User: The target is a DUF4435 domain-containing protein from Campylobacterales.

Target sequence: MRIILHEGKDDKKYIKRICKEFNIKVSDDNFYEMGDKSSFFKENSSAYEYIKNNPRVSKILFVLDADYEKNDSKYGGYDNCEREIIKIRNNLKLFDISDYCITCNPNTKDGYFETLFFSCVPDDLKKCYNEFMTCSGFKEKENYKTIMTKLHELSSPSKPYDYEHPNFEDIVEKLKNLFKEEN

Starting minibinder sequence: KKKISKKQLREIIKFAYGLAKYAANGKGNLQDYLDDEDDDVDEGIEYLKKQKSAAGKLANKFAKLVIKYNQEN

Computed backbone of the complex, before any changes:
């Protein structure tokens, strides 16, 4: 049984869409919602107790947001997140059966899964977005994430999302490897 | 130059219209404005052209840029 550990319901939605695009068959049983980013780094998190007590779990993919170093000096940003997820994988003896994907803008190495979608948007449109958010005075995190994924959807010329964009290569490859048939 | 579909145009105009309404009211959840069921394309285009605020003009610019990219790619 292959398990994807993810932060929240939106991450599951995005992963399901990517899997559908690449003909990767998934069910709700393949997903474990961690609830928040901090749960990934706690050895006593319920997800790890579940895995410990379930010998059918054969492969694990950690999917977690990088976030920003300015928000969290220990876990924020790609490098801190990577260091700490490697520690957890080692401490729980999961290194050999697990991999990880840290979702962010791959050019800045910070942000969220929605920031990955936004990183694919043309620069003129990104500039217009930033000016709009400044002028409107609405900086609420949930509101701006909706705009980020929608802009990627609407600006993709062939179909609603461009999952073949190079910035998606890591998550796509990791999902393919997770569900690859084993001998 | 590609021909943009009626469905694509409707979605783009609906999105930009929602942003302009959000900027004009300054209250509530952005998602509620983006989920507005009023999808008359011609009324949306007319409303966006009449925007005078910086944020409203940027909403109109969103629509134009997204249409341009879909037509050129």
């Amino acid at each position: 049984m292959r398990i994807i550990l993810h932060e929240g319901k939106d991450d599951k939605k995005y992963i399901k869409r990517i899997c559908k695009e690449f003909n990767i068959k998934v069910s709700d049983d393949n997903f474990y919602e961690m609830g928040d980013k901090s749960s990934f780094f706690k050895e006593n998190s319920s997800a790890y107790e579940y895995i410990k007590n379930n010998p059918r779990v054969s492969k694990i993919l950690f999917v977690l947001d990088a976030d920003y170093e300015k928000n969290d000096s220990k876990y924020g940003g790609y490098d801190n997140c990577e260091r700490e997820i490697i520690k957890i994988r080692n401490n729980l003896k999961l290194f050999d059966i697990s991999d990880y994907c840290i979702t962010c803008n791959p050019n800045t190495k910070d942000g969220y899964f929605e920031t990955l979608f936004f990183s694919c948007v043309p620069d003129d449109l990104k500039k217009c977005y930033n000016e709009f958010m400044t002028c409107s005075g609405f900086k609420e995190k949930e509101n701006y994430k909706t705009i980020m994924t929608k802009l990627h959807e609407l600006s993709s010329p062939s179909k609603p999302y461009d999952y073949e964009h190079p910035n998606f290569e890591d998550i796509v490859e990791k999902l393919k490897n997770l569900f690859k048939e084993e001998n | 130059k590609k021909k943009i579909s009626k469905k694509q145009l409707r979605e783009i105009i609906k999105f930009a219209y929602g942003l302009a309404k959000y900027a004009a009211n300054g209250k509530g959840n952005l998602q509620d404005y983006l989920d507005d069921e009023d999808d008359d394309v011609d009324e949306g285009i007319e409303y966006l052209k009449k925007q005078k605020s910086a944020a409203g003009k940027l909403a109109n610019k969103f629509a134009k840029l997204v249409i341009k990219y879909n037509q050129e790619n």

Advisor: All structures and effects on binding described here are computed predictions, not measurements.

User: Does the binder's A23F variant represent an improvement in binding to the target?

Advisor: No, a large predicted regression. A23, in the binder's helix 1, rests against target F132, and with phenylalanine there the binder has no reliable placement. The site probably lacks room for a ring.

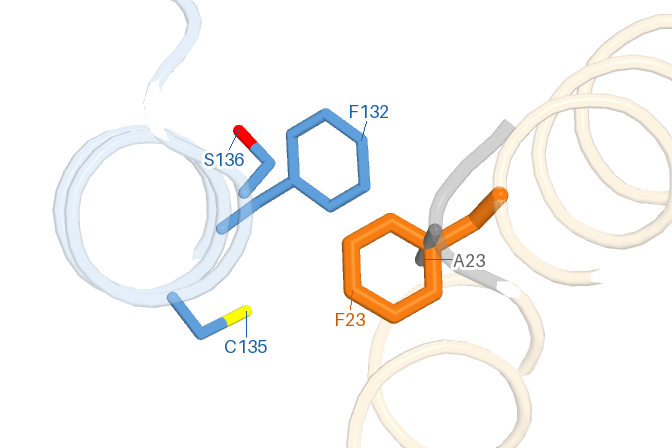
A23F is shown with target F132, C135 and S136, with the old side chain gray, the new one orange and target residues blue. Here and below, any dashes link polar atoms that lie close in one sampled model; the discussion ignores those that don't recur across predictions.

User: Say whether A55V raises binding.

Advisor: It doesn't; it sharply lowers predicted binding. A55 in helix 4 lies against target F132 and C135, while the valine variant gives no convincing complex. Valine branches close to the backbone, so it may crowd a snug fit.

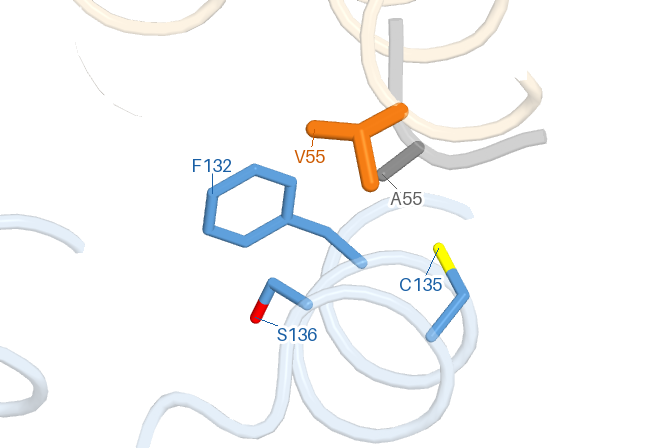
A55V is shown with target F132, C135 and S136.

User: Does the A54E variant bind more tightly than the parent sequence?

Advisor: Yes, it is predicted to bind more tightly. A54 in helix 4 only grazes target C135, whereas glutamate packs against it, and binder Y69 gains contact with target S155. No salt bridge appears, so the benefit may come from packing. A54E joins the parent sequence.

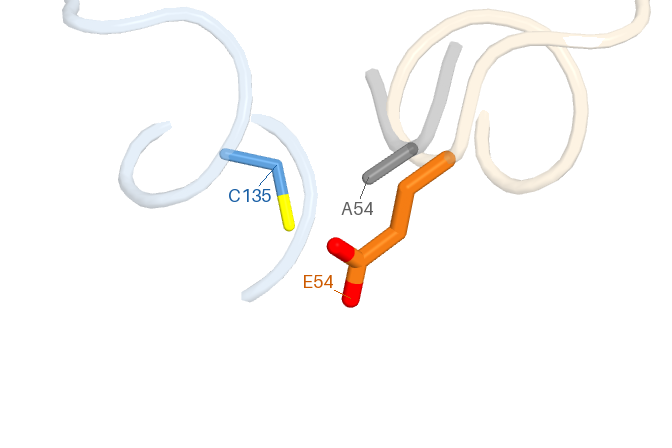
A54E is shown with target C135.

User: Do L30H and L58H together represent an improvement?

Advisor: No, a large predicted regression. L30 in helix 2 touches target M133 and I147, and its backbone hydrogen-bonds to target E142. L58 in helix 4 meets target E131, F132 and C135. The variant cannot be placed with confidence. Polar rings probably suit these largely nonpolar surfaces poorly, though either replacement could be responsible.

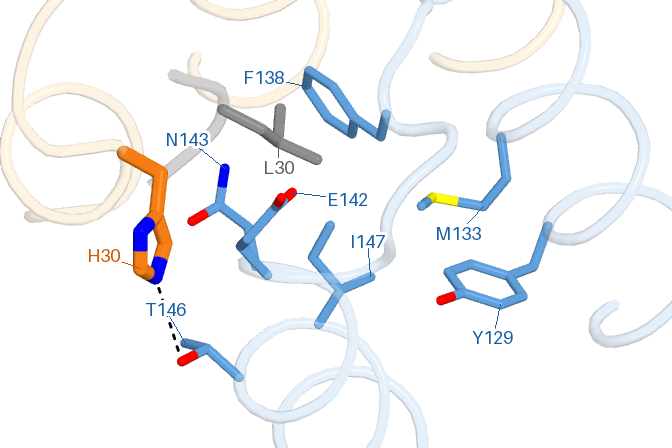
L30H is shown with nearby target residues, including M133, E142 and I147.

User: Say whether V66L raises binding.

Advisor: It does, in the prediction. V66 in helix 4 contacts target L125 and L154. Leucine keeps both and also reaches target L151 and S155, apparently filling this leucine-rich patch better. Nearby, binder Y69 gains packing and a hydrogen bond with target D124 but leaves S155, and binder L65 loses target C128. V66L is carried forward.

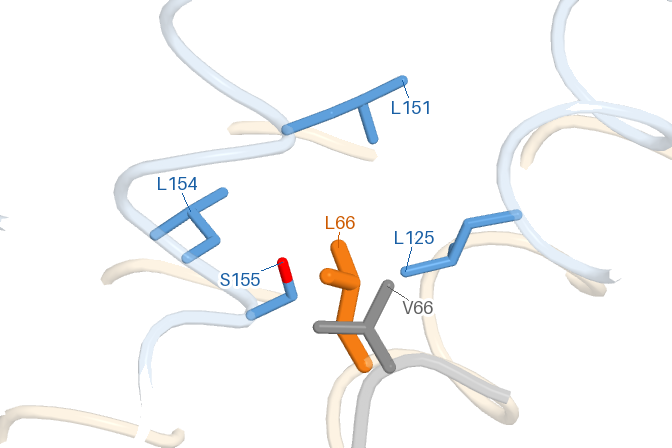
V66L is shown with target L125, L151, L154 and S155.

User: Does the Q8Y variant bind more tightly than the parent sequence?

Advisor: No, predicted binding is essentially unchanged. Q8 in helix 1 brushes target K159. Tyrosine lies more fully against that loop residue, but the contact seems to add little, and Q8 stays.

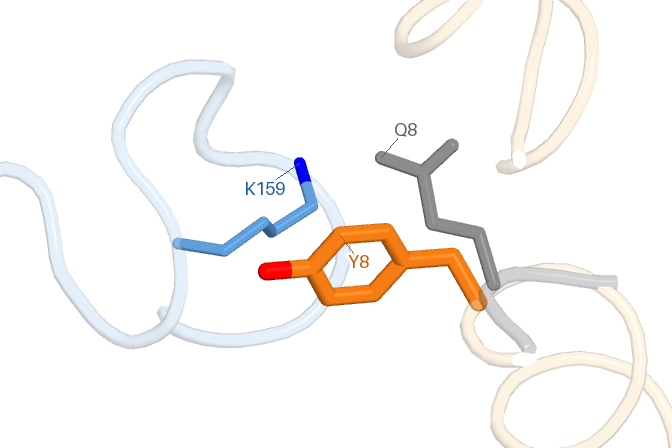
Q8Y is shown with target K159.

User: Is Q8Y combined with F15L an improvement?

Advisor: No, a predicted regression. F15 in helix 1 spans target K150, L151 and L154, while leucine keeps only L154. Y8 has no lasting contact. Binder E11 gains a salt bridge to target K150 and binder I12 reaches target L154, without making up the difference. Since Q8Y alone is neutral, losing the broad ring at 15 is the likely cause.

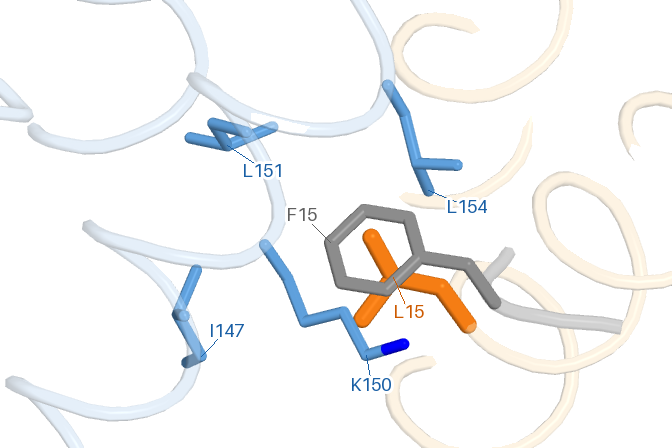
F15L is shown with target I147, K150, L151 and L154.

User: Say whether E54T raises binding.

Advisor: It doesn't; computed binding is flat. Threonine sits against target C135 as glutamate does, which suggests that the negative charge is dispensable. The parent sequence keeps E54.

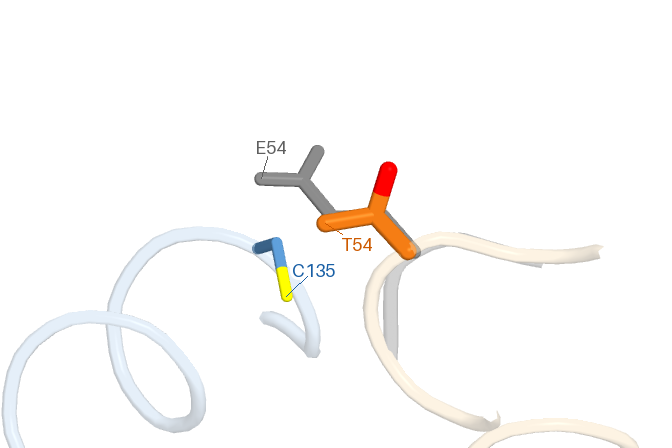
E54T is shown with target C135.

User: With L19M and E54F, does the binder bind more tightly than the parent sequence?

Advisor: No; predicted binding is much weaker. M19 in helix 1 keeps leucine's contacts with target F132 and I147, and F54 still meets target C135. However, binder A55 loses target S136, and binder F62 loses target L125. The new shapes may disturb how helix 4 sits, but this round cannot separate the two replacements.

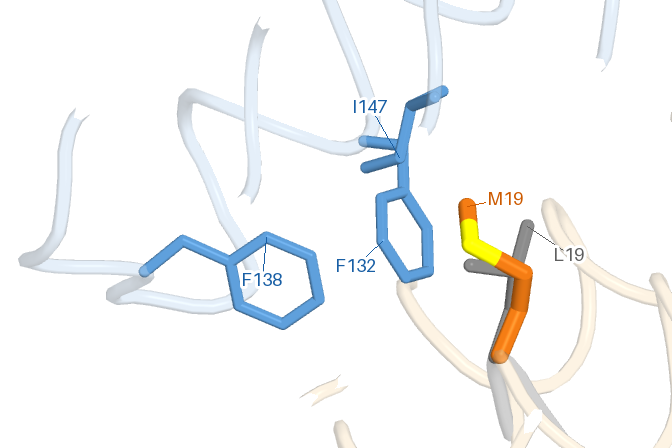
L19M is shown with target F132, F138 and I147.

User: Does F15Q represent an improvement?

Advisor: No, a large predicted regression. Phenylalanine covers target K150, L151 and L154, and with glutamine no dependable bound arrangement emerges. A polar amide is probably a poor substitute against two leucines and the hydrocarbon stem of a lysine.

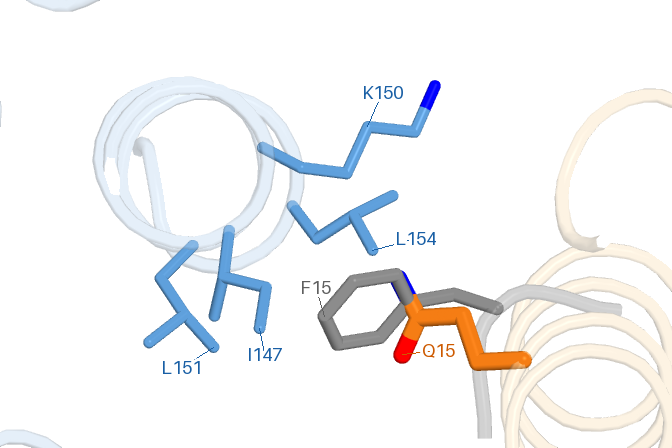
The F15Q variant is laid onto the parent's pose beside target I147, K150, L151 and L154.

User: Say whether L65R raises binding.

Advisor: It doesn't; it greatly lowers predicted binding. L65 in helix 4 rests on target D124 and L125. Arginine forms a salt bridge with D124 and touches target C128, but gives up L125. Elsewhere, binder A23 and A55 both lose target F132, and binder L58 trades target C128 for C135. Binder Q8 gains a hydrogen bond to the target's P157 backbone, and binder E11 a salt bridge to target K150. The lost nonpolar packing seems to outweigh these polar gains.

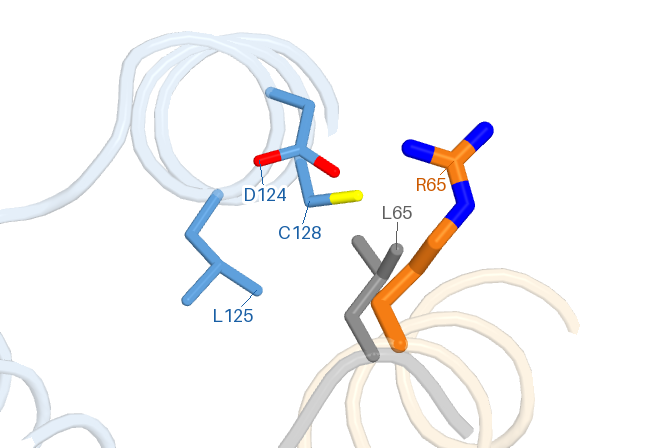
L65R is shown with target D124, L125 and C128.

User: Does the variant with F15Y and Y22I bind more tightly than the parent sequence?

Advisor: No, modelled binding is essentially unchanged. Y15 keeps the ring's contacts, and adds packing with target I147 and a hydrogen bond to its backbone. Also in helix 1, I22 retains target F138 but loses tyrosine's hydrogen bond to target N143. The backbone of binder G28 now bonds to N143, and binder L34 meets target K150. The replacements may each be neutral or may cancel, and the pair is set aside.

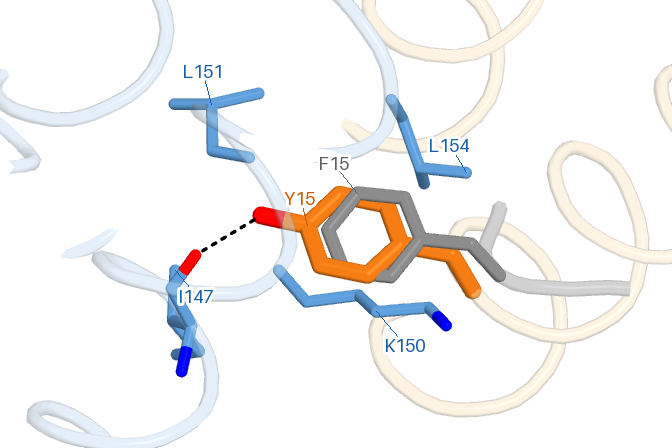
F15Y is shown with target I147, K150, L151 and L154.

User: Are A24E and E54P together an improvement?

Advisor: No; predicted binding is neither better nor worse. Position 24 in helix 1 makes no consistent target contact with either residue, and P54 preserves the contact with target C135. Proline often disrupts helices, but may be tolerated this early in helix 4. Neither is kept.

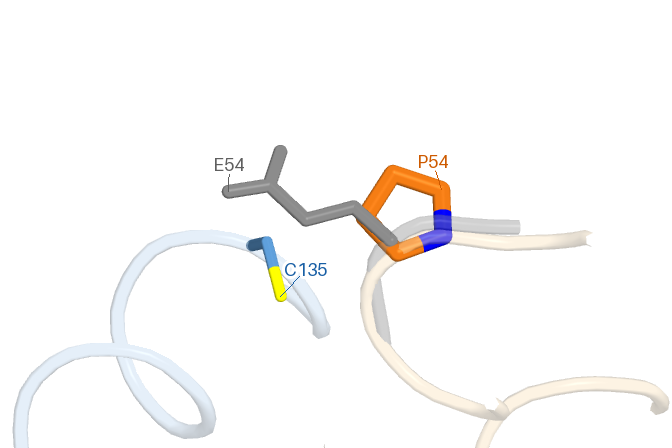
E54P is shown with target C135.

User: Say whether N73Y raises binding.

Advisor: It doesn't; predicted binding is flat. N73, at the binder's tail, touches target P157, while tyrosine finds no stable partner. That contact appears to matter little, and N73 stays.

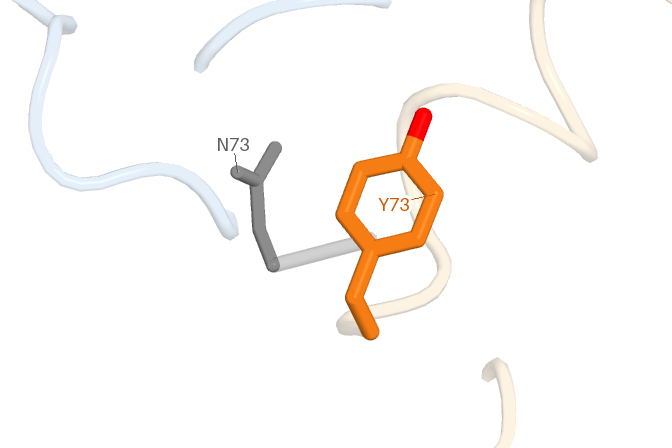
N73Y is shown with the old binder laid onto the new pose and no target residue near enough to draw.

User: Does the E11Q variant bind more tightly than the parent sequence?

Advisor: No, computed binding is essentially unchanged. Both side chains, in helix 1, only skim target L154. E11 has no steady salt bridge in this parent, which may be why its charge hardly matters. It remains in place.

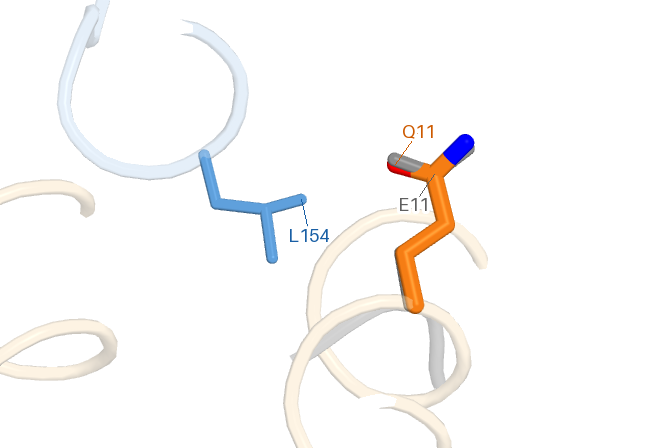
E11Q is shown with target L154.

User: Does Y69M represent an improvement?

Advisor: No; binding is predicted to be neither better nor worse. Y69 in helix 4 contacts target P122, D124 and L125 and hydrogen-bonds to D124. Methionine keeps only P122 and L125, while binder A55 loses target S136 and binder L66 loses target L151. Nonpolar contact may be enough here, though the parent sequence retains Y69.

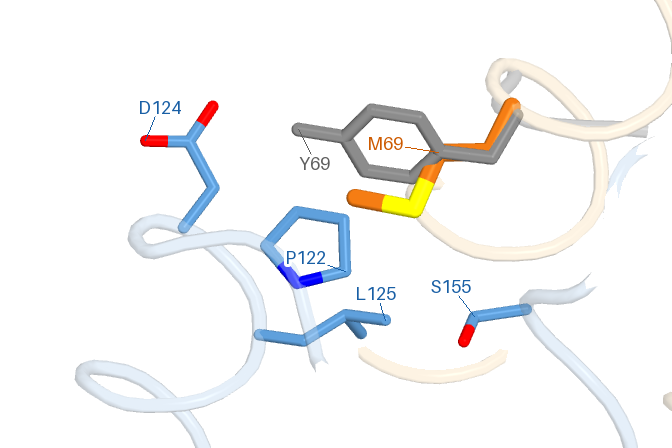
Y69M is shown with target P122, D124, L125 and S155.

User: Say whether Q8H raises binding.

Advisor: It doesn't; modelled binding is flat. A glancing contact with target K159 gives way to one with P157, and binder I12 picks up target L154. These changes seem too marginal to help, so Q8 stays.

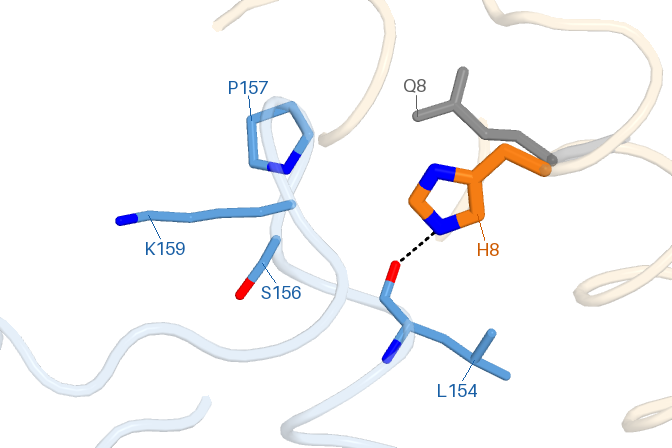
Q8H is shown with target L154, S156, P157 and K159.

User: Does the variant with Q8R and Y22I bind more tightly than the parent sequence?

Advisor: Yes, it is predicted to bind more tightly. Where glutamine hardly reaches target K159, arginine packs against target L154 and hydrogen-bonds to the backbones of target E153, L154 and S156. A target helix ends here, and exposed carbonyls at such an end generally suit a positive hydrogen-bond donor.

I22 again keeps target F138 and gives up the bond to target N143, which the backbone of binder G28 takes over. Binder I12 and L34 gain target L154 and K150, respectively. Y22I brings no net gain alongside F15Y, which hints at a role for arginine, but neither replacement is tested alone. Both are kept.

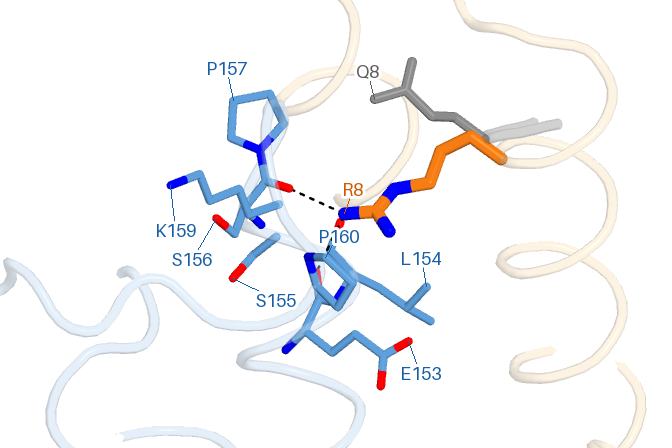
Q8R is shown with nearby target residues, including E153, L154, S156 and K159.

User: Which design is best overall, and what does this target want from a binder?

Advisor: The best carries Q8R, Y22I, A54E and V66L, and its predicted binding is far better than that of the start.

Its sequence is: KKKISKKRLREIIKFAYGLAKIAANGKGNLQDYLDDEDDDVDEGIEYLKKQKSEAGKLANKFAKLLIKYNQEN

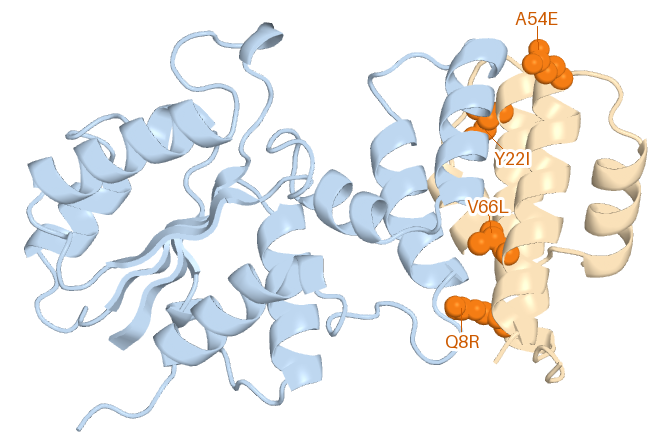
The whole final complex is shown with the target pale blue, the binder pale orange and the side chains that differ from the start as orange spheres.

The predictions favor a closely fitted nonpolar face built mainly from binder helices 1 and 4. An aromatic ring at 15 covers target I147, K150, L151 and L154, and leucine at 66 reaches target L125, L151 and L154. Binder L19, L58 and F62 surround target F132, with small alanines at 23 and 55, while binder L30 and L65 cover target I147 and L125, respectively.

At the edges, they favor a residue at 54 that reaches target C135, with glutamate, threonine and apparently proline serving alike. They also favor arginine at 8, bonding to the target backbone, in combination with isoleucine at 22 against target F138. Binder positions 11, 24, 69 and 73 tolerate the replacements tried.

The predictions argue against extra bulk at 23 or 55, losing the ring at 15, and exchanging leucine packing at 65 for an arginine salt bridge. They also disfavor L30H with L58H, and L19M with E54F.